Side-chain replacements in a minibinder against a STAS domain-containing protein

The target is a STAS domain-containing protein from Verrucomicrobiota.

Target sequence: MYSVEADKSKRLVVISAAGRVTKEEAKQAAQRVRDILKDFAPGFRVLADFRWLQSMDTAAARHLAEIMDALTEKKVESVIRVMPDPHKDIGLNILSQFHYGPEIQITTFDTLADALQSLVKEGGETSEGMATRDQ

Starting binder sequence: MRFRRLRRRSRRERRRIYRELFREYRRRGLPDAARFTEIVDREDNPVAIEFLEYVIELGDEIKSLEDFEEAVFEFFFN

Predicted complex (target, then binder):
Amino acid sequence: MYSVEADKSKRLVVISAAGRVTKEEAKQAAQRVRDILKDFAPGFRVLADFRWLQSMDTAAARHLAEIMDALTEKKVESVIRVMPDPHKDIGLNILSQFHYGPEIQITTFDTLADALQSLVKEGGETSEGMATRDQ
Amino acid sequence: MRFRRLRRRSRRERRRIYRELFREYRRRGLPDAARFTEIVDREDNPVAIEFLEYVIELGDEIKSLEDFEEAVFEFFFN
Repeated sequence: MYSVEADKSKRLVVISAAGRVTKEEAKQAAQRVRDILKDFAPGFRVLADFRWLQSMDTAAARHLAEIMDALTEKKVESVIRVMPDPHKDIGLNILSQFHYGPEIQITTFDTLADALQSLVKEGGETSEGMATRDQ
Repeated sequence: MRFRRLRRRSRRERRRIYRELFREYRRRGLPDAARFTEIVDREDNPVAIEFLEYVIELGDEIKSLEDFEEAVFEFFFN
């Protein structure tokens, strides 16, 4: 099972996967991501929620790679992941090395709460980080 | 258990094995896999060690980046 959602006002794409993800579901998710990205400007962020992911078909690998490549091509600024399973986290980090550009910030959290906190803090810091009281 | 063979080796011995593996991958045109050893640094994580044993056993079956990524999926997501 998968979900891909867009929040244009927050410049945020939310990708979720749960249970068993088939090759066909991964293919559909990749197409959905490409369709959503048509409406986004460069510099958006991604939240990828894998809290409930159990497995993915081996044949889904190319479609996850296609998603990462599409995000890179559209110039994603940061990818925030929720992946409490340290086994799957190693796998995601390996794939990320091959498909994401070195300029893309990738951060992984164990909980959705920490990931959401990071989204709020980074948004505020990005806007206000250069403007201190004294300089 | 089978992952114990590499776990019993010193970190220096494991890094030598990893360098030989990833030198071979560079020769096959997989240069980004060669940087993988720096990601699997000083971790005593038996899962990462087990994955490297798995790809060593696959040997010549890994001919492309897609083959390597399918091995990642088979090992980590199944």

All structures and binding effects described here come from calculation, not from experiment.

Trial 1 applies F76G+F77I to the starting binder, and predicted affinity is much lower. Gly76 gives up the packing of Phe76 against target His87, Ile90, Gly91 and Ile94, gaining a backbone hydrogen bond to Lys88. Ile77 loses packing against target Leu53 and Lys88 and a backbone bond to Met56. Removing either ring could be responsible.

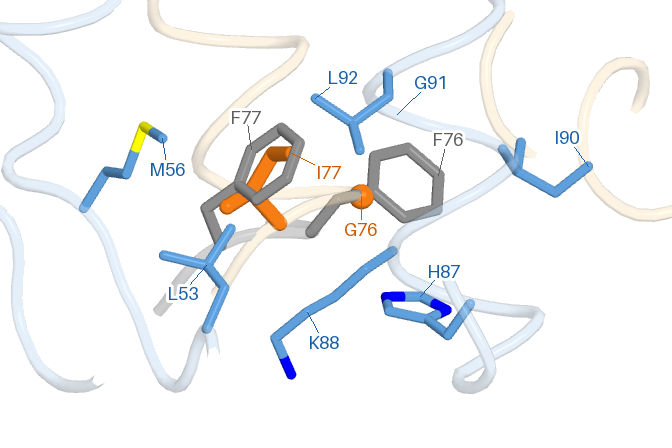
F76G+F77I near target Met56, His87 and Leu92, with old side chains gray, new ones orange and target residues blue. These views use one predicted model apiece and draw its polar contacts as dashes; the text follows the consensus of the predictions, so the two can differ.

Trial 2 tests F77W, and computed binding goes down. The larger ring reaches target Met83 but loses Gly91 and the backbone bond to Met56, which suggests that tryptophan fits this hydrophobic site less well than phenylalanine.

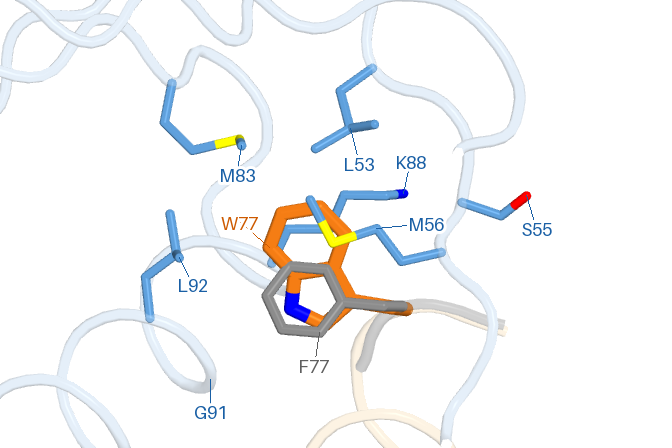
F77W among target Leu53, Met56, Met83 and Leu92.

In trial 3, F36A leaves predicted affinity about the same. Phe36 lies against target Ile94, whereas Ala36 touches Phe98. Binder Val40 picks up an Ile94 contact, perhaps compensating. The starting design remains the incumbent, the best design so far.

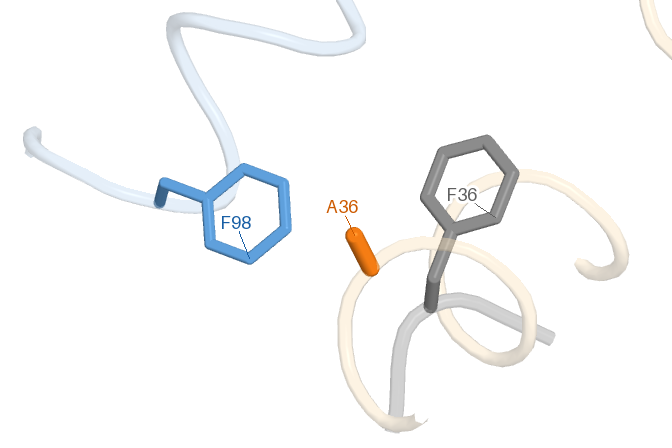
F36A beside target Phe98, with the old binder laid onto the new pose.

With F68I+E69T in trial 4, the modelled interface improves greatly. Ile68 keeps the contact with target Phe98, which binder Arg35 and Phe36 now also touch. Thr69 meets target Ala61 and Leu95 but lacks the glutamate's hydrogen bond to His99. A smaller residue at 68 may let the binder settle around Phe98, although this trial alone cannot separate the replacements. Both enter the incumbent.

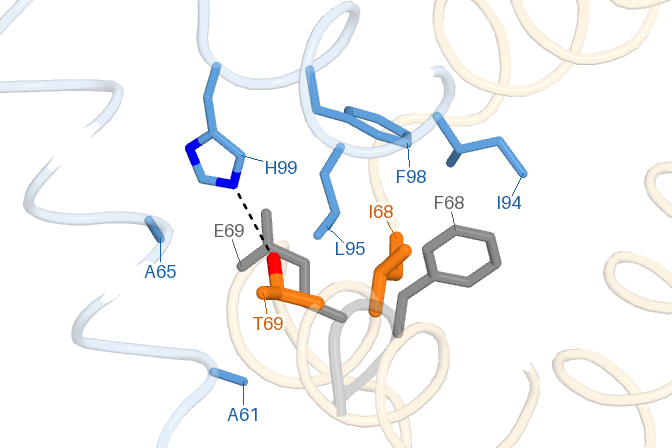
F68I+E69T near target Ala61, Leu95, Phe98 and His99.

Trial 5, R42L+E74H, is strongly disfavored by the calculation. Leu42 loses the arginine's marginal contact with target Gln97, and binder Glu43 loses its hydrogen bond to the same residue. His74 only grazes target Thr58, to which Glu74 is hydrogen-bonded. Polar losses at either site may account for the drop.

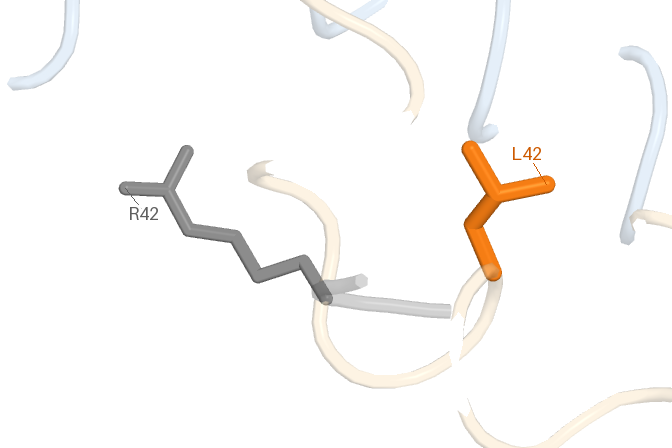
R42L, with the old binder laid onto the new pose and no target residue close enough to draw.

Trial 6 introduces E43D, and predicted affinity is lower. Aspartate keeps the charge but is one methylene shorter, apparently too short to hydrogen-bond to target Gln97. Binder Arg35 also loses its bond to the backbone of target Phe98.

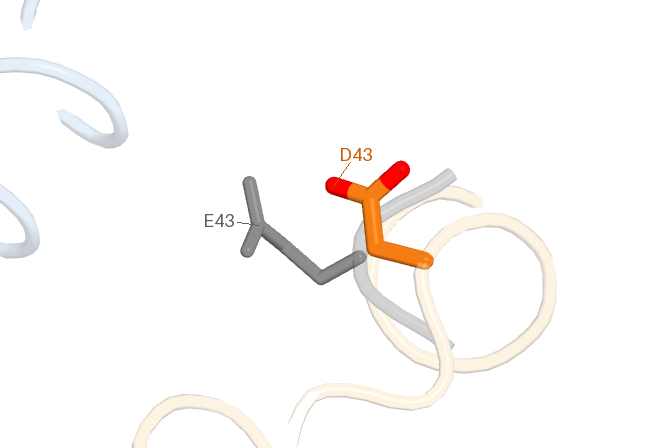
E43D, with the old binder superposed on the new pose and no target residue within drawing range.

For E43F+L65H in trial 7, computed binding goes down sharply. Phe43 trades the hydrogen bond to target Gln97 for packing against Ile90 and Asn93. Leu65 rests against target Phe98 and His99, while the more polar His65 merely brushes Phe98. Both changes plausibly contribute.

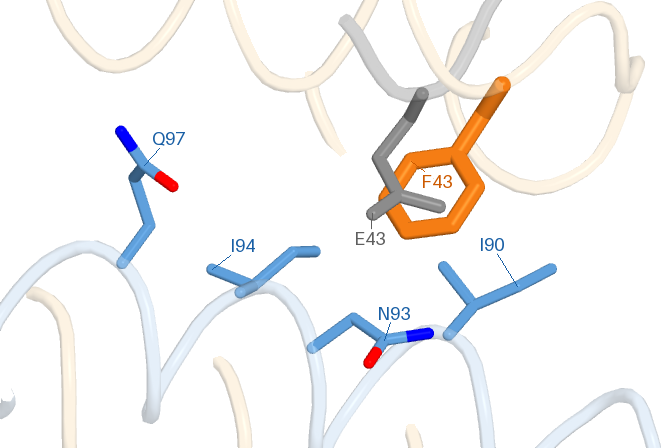
E43F near target Ile90, Asn93 and Gln97.

Trial 8 makes the reversion T69E, and predicted affinity is higher. Glu69 gives up target Ala61, keeps Leu95 and regains the hydrogen bond to His99, a likely source of the gain. This new incumbent differs from the start only by F68I, so the advance in trial 4 can be assigned to Ile68.

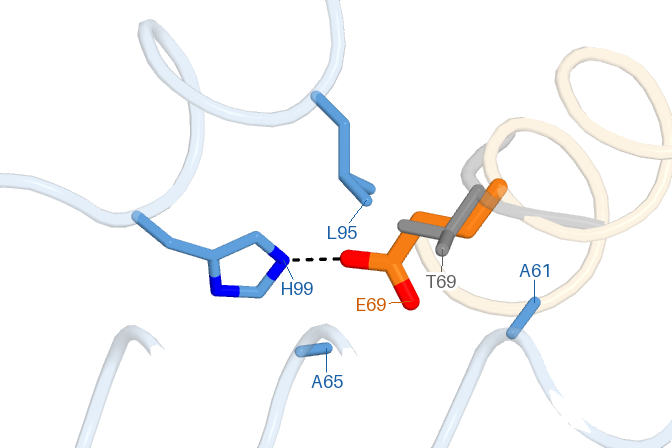
T69E near target Ala61, Leu95 and His99.

In trial 9, V72R makes the modelled interface deteriorate severely. Val72 sits against target Gly91, where the absence of a side chain lets the helices approach closely. A long, charged arginine probably cannot fit there, but the variant has no reliable bound structure from which to read contacts.

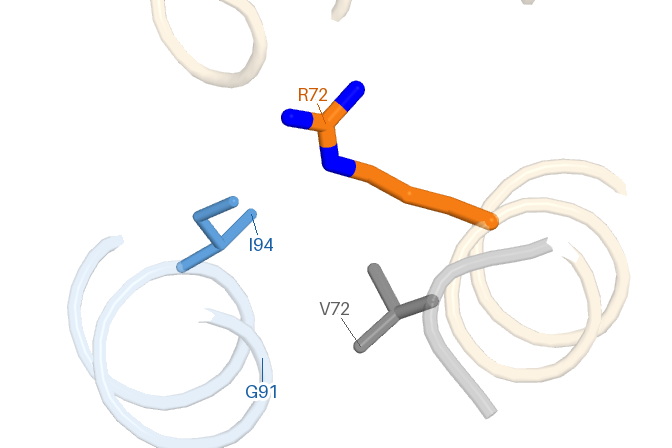
V72R beside target Gly91 and Ile94.

Trial 10 tests R35K+L65D, and predicted affinity is far lower. Both new residues still touch target Phe98, but Lys35 lacks the arginine's hydrogen bonds to the backbone of Gln97 and Phe98. Asp65 puts a carboxylate where leucine offered a nonpolar surface, probably adding a cost for shedding water.

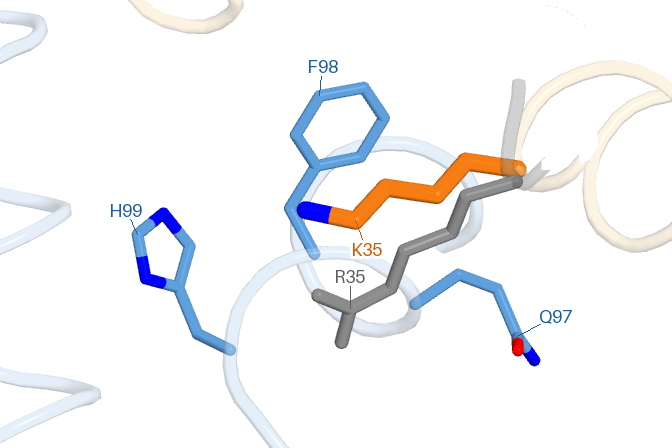
R35K near target Gln97, Phe98 and His99.

Trial 11, E43S+F75K, sends computed binding steeply down. Ser43 hardly reaches target Gln97 and makes no hydrogen bond to it. Lys75 retains the backbone bond to target His87 but not the packing that the phenyl ring supplies. The first loss echoes trial 6, though its share of the effect is unknown.

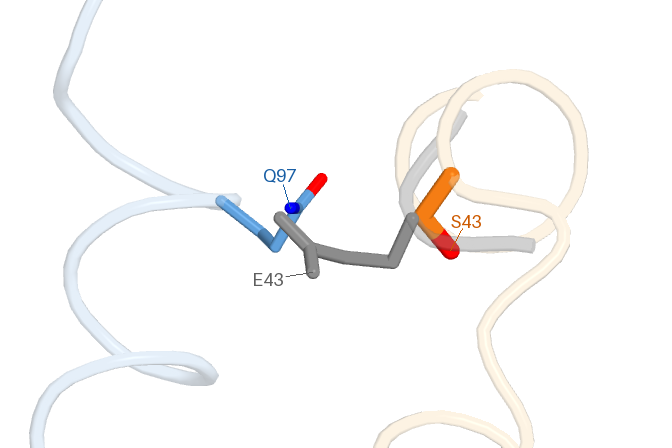
E43S beside target Gln97, with the old binder laid onto the new pose.

In trial 12, N45L+F77D is heavily disfavored by the calculation. Leu45 touches target Ile90, as the asparagine does. Asp77 hydrogen-bonds to the target backbone at Ile90, Gly91 and Leu92, but abandons Leu53 and Met56 and approaches the like-charged Asp89. Lost hydrophobic burial and charge repulsion probably outweigh the new bonds.

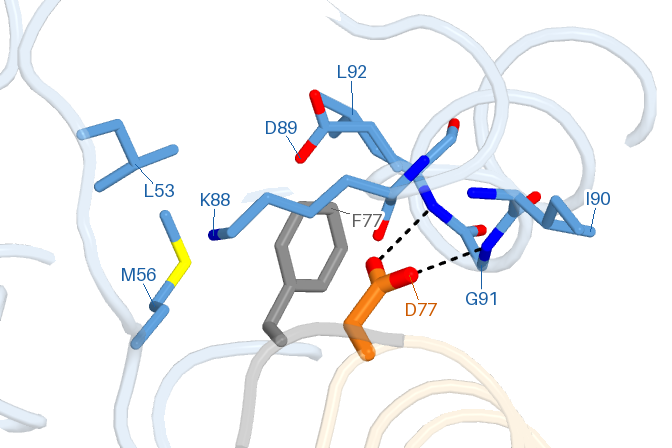
F77D among target Leu53, Met56, Asp89 and Leu92.

Trial 13 makes the single replacement F76L, and predicted affinity is much lower. Leu76 keeps target Ile90 and Gly91 but misses His87 and Ile94, and binder Phe75 also loses its hold on His87. Hydrophobicity alone seems insufficient here without the breadth of the phenyl ring.

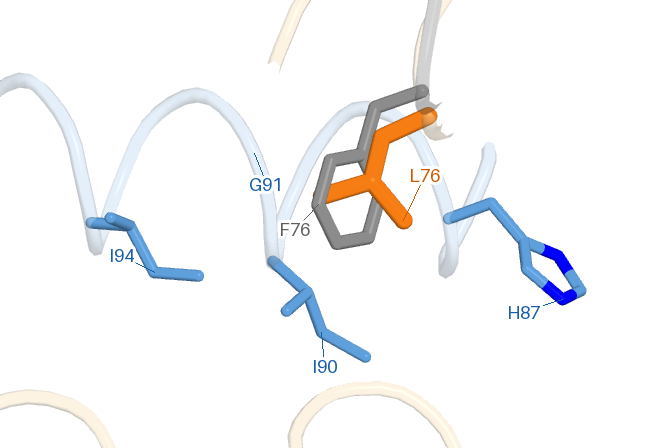
F76L near target His87, Ile90, Gly91 and Ile94.

With F36L+F73V in trial 14, computed binding goes up, and the pair joins the incumbent. Leu36 preserves the contact with target Phe98. Val73 keeps target Met56, Thr58 and Ala61 while releasing Ala60 and Leu64, and binder Val72 gains target Leu95. The contacts do not clearly explain the gain, and neither replacement can be credited alone.

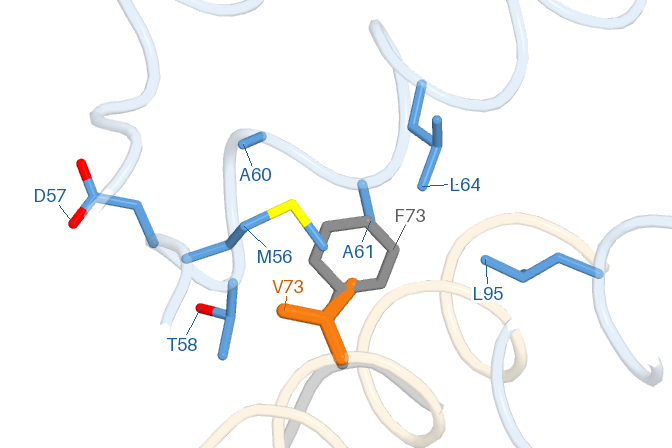
F73V near target Met56, Thr58, Ala61 and Leu64.

Trial 15 introduces E69L, and the modelled interface deteriorates. Leu69 lies against target Leu95 and Phe98, but its side chain cannot hydrogen-bond to His99. As with threonine at this position, alternative packing appears not to repay the loss of that bond.

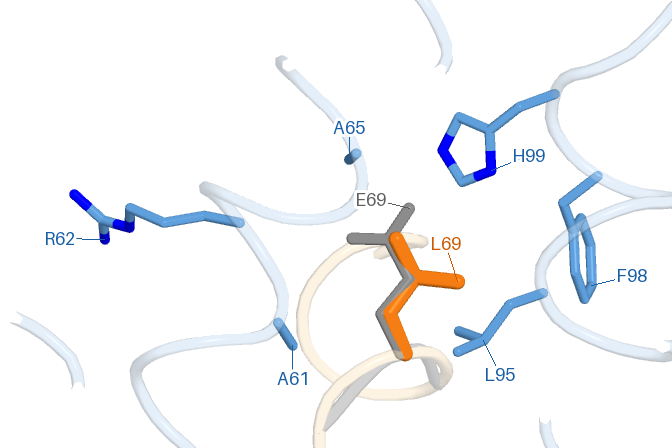
E69L near target Leu95, Phe98 and His99.

For E69N+F76H in trial 16, predicted affinity is far lower. Asn69 keeps both the contact with target Leu95 and the bond to His99, whereas His76 loses Ile94 and brings a polar ring against Ile90. Together with trial 13, this points to position 76, although the loss of charge at 69 may also matter.

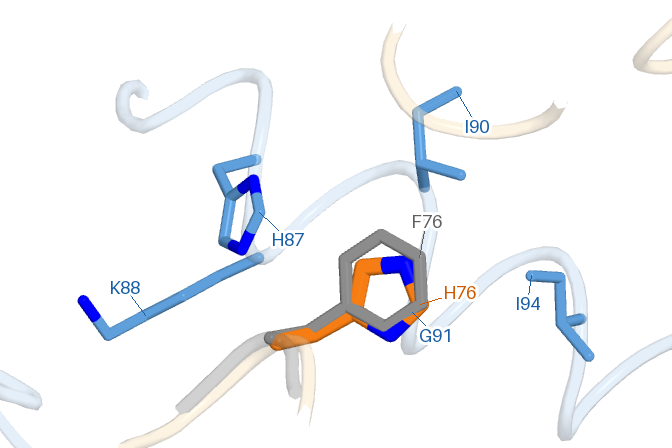
F76H near target His87, Ile90 and Ile94.

Trial 17, V47Q+F77I, is strongly disfavored by the calculation. Gln47 keeps target Ile90 and adds a hydrogen bond to His87. Ile77 touches target Leu53, Ser55, Lys88 and Leu92 but no longer Met56, and binder Phe51 leaves target Ile94. A poorer fit at 77 would agree with the other variants there, but a cost from Gln47 cannot be excluded.

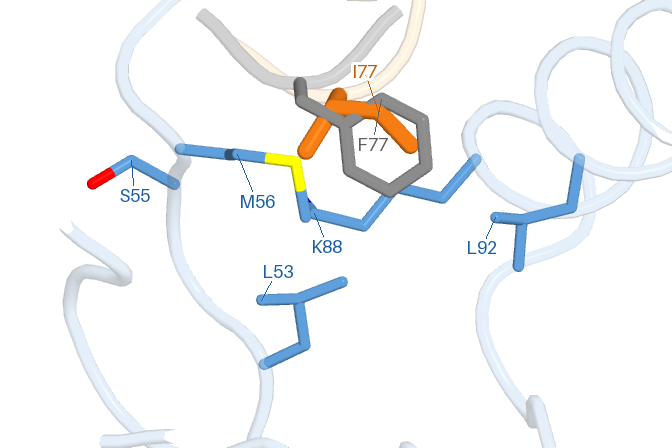
F77I among target Leu53, Ser55, Met56, Lys88 and Leu92.

The best design overall is that of trial 14, which carries F36L+F68I+F73V relative to the start. Its predicted affinity is much higher than that of the starting binder, and its interface is modelled with confidence.

Final binder sequence: MRFRRLRRRSRRERRRIYRELFREYRRRGLPDAARLTEIVDREDNPVAIEFLEYVIELGDEIKSLEDIEEAVVEFFFN

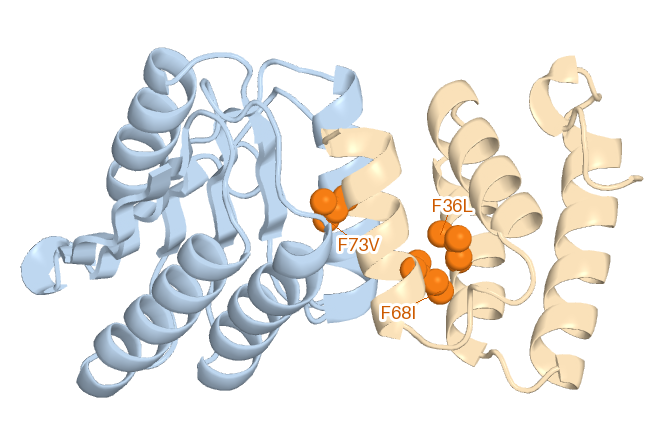
The whole final complex, with the target pale blue, the binder pale orange and the side chains that differ from the start as orange spheres.

Against this target, the predictions favor a largely hydrophobic face on the binder's fourth helix, anchored by phenylalanines at 76 and 77. Phe76 spans target His87, Ile90, Gly91 and Ile94, while Phe77 sits among target Leu53, Met56, Lys88 and Leu92. Every variant that changes either ring has lower predicted affinity. Elsewhere the calculation prefers aliphatic side chains: isoleucine over phenylalanine at 68 beside target Phe98, and a compact valine at 72 against target Gly91. Binder Leu36, Leu65 and Val73, like the ring of Phe75 against target His87, are supported only by paired replacements.

Around this core, the predictions favor polar side chains long enough to reach their partners: Glu43 to target Gln97, Glu69 to target His99 and, less certainly, Arg35 to the target backbone at Gln97. They argue against shortening the side chain at 43, exchanging the hydrogen bond at 69 for nonpolar packing, and placing charge at packed positions such as 72 and probably 65 and 77.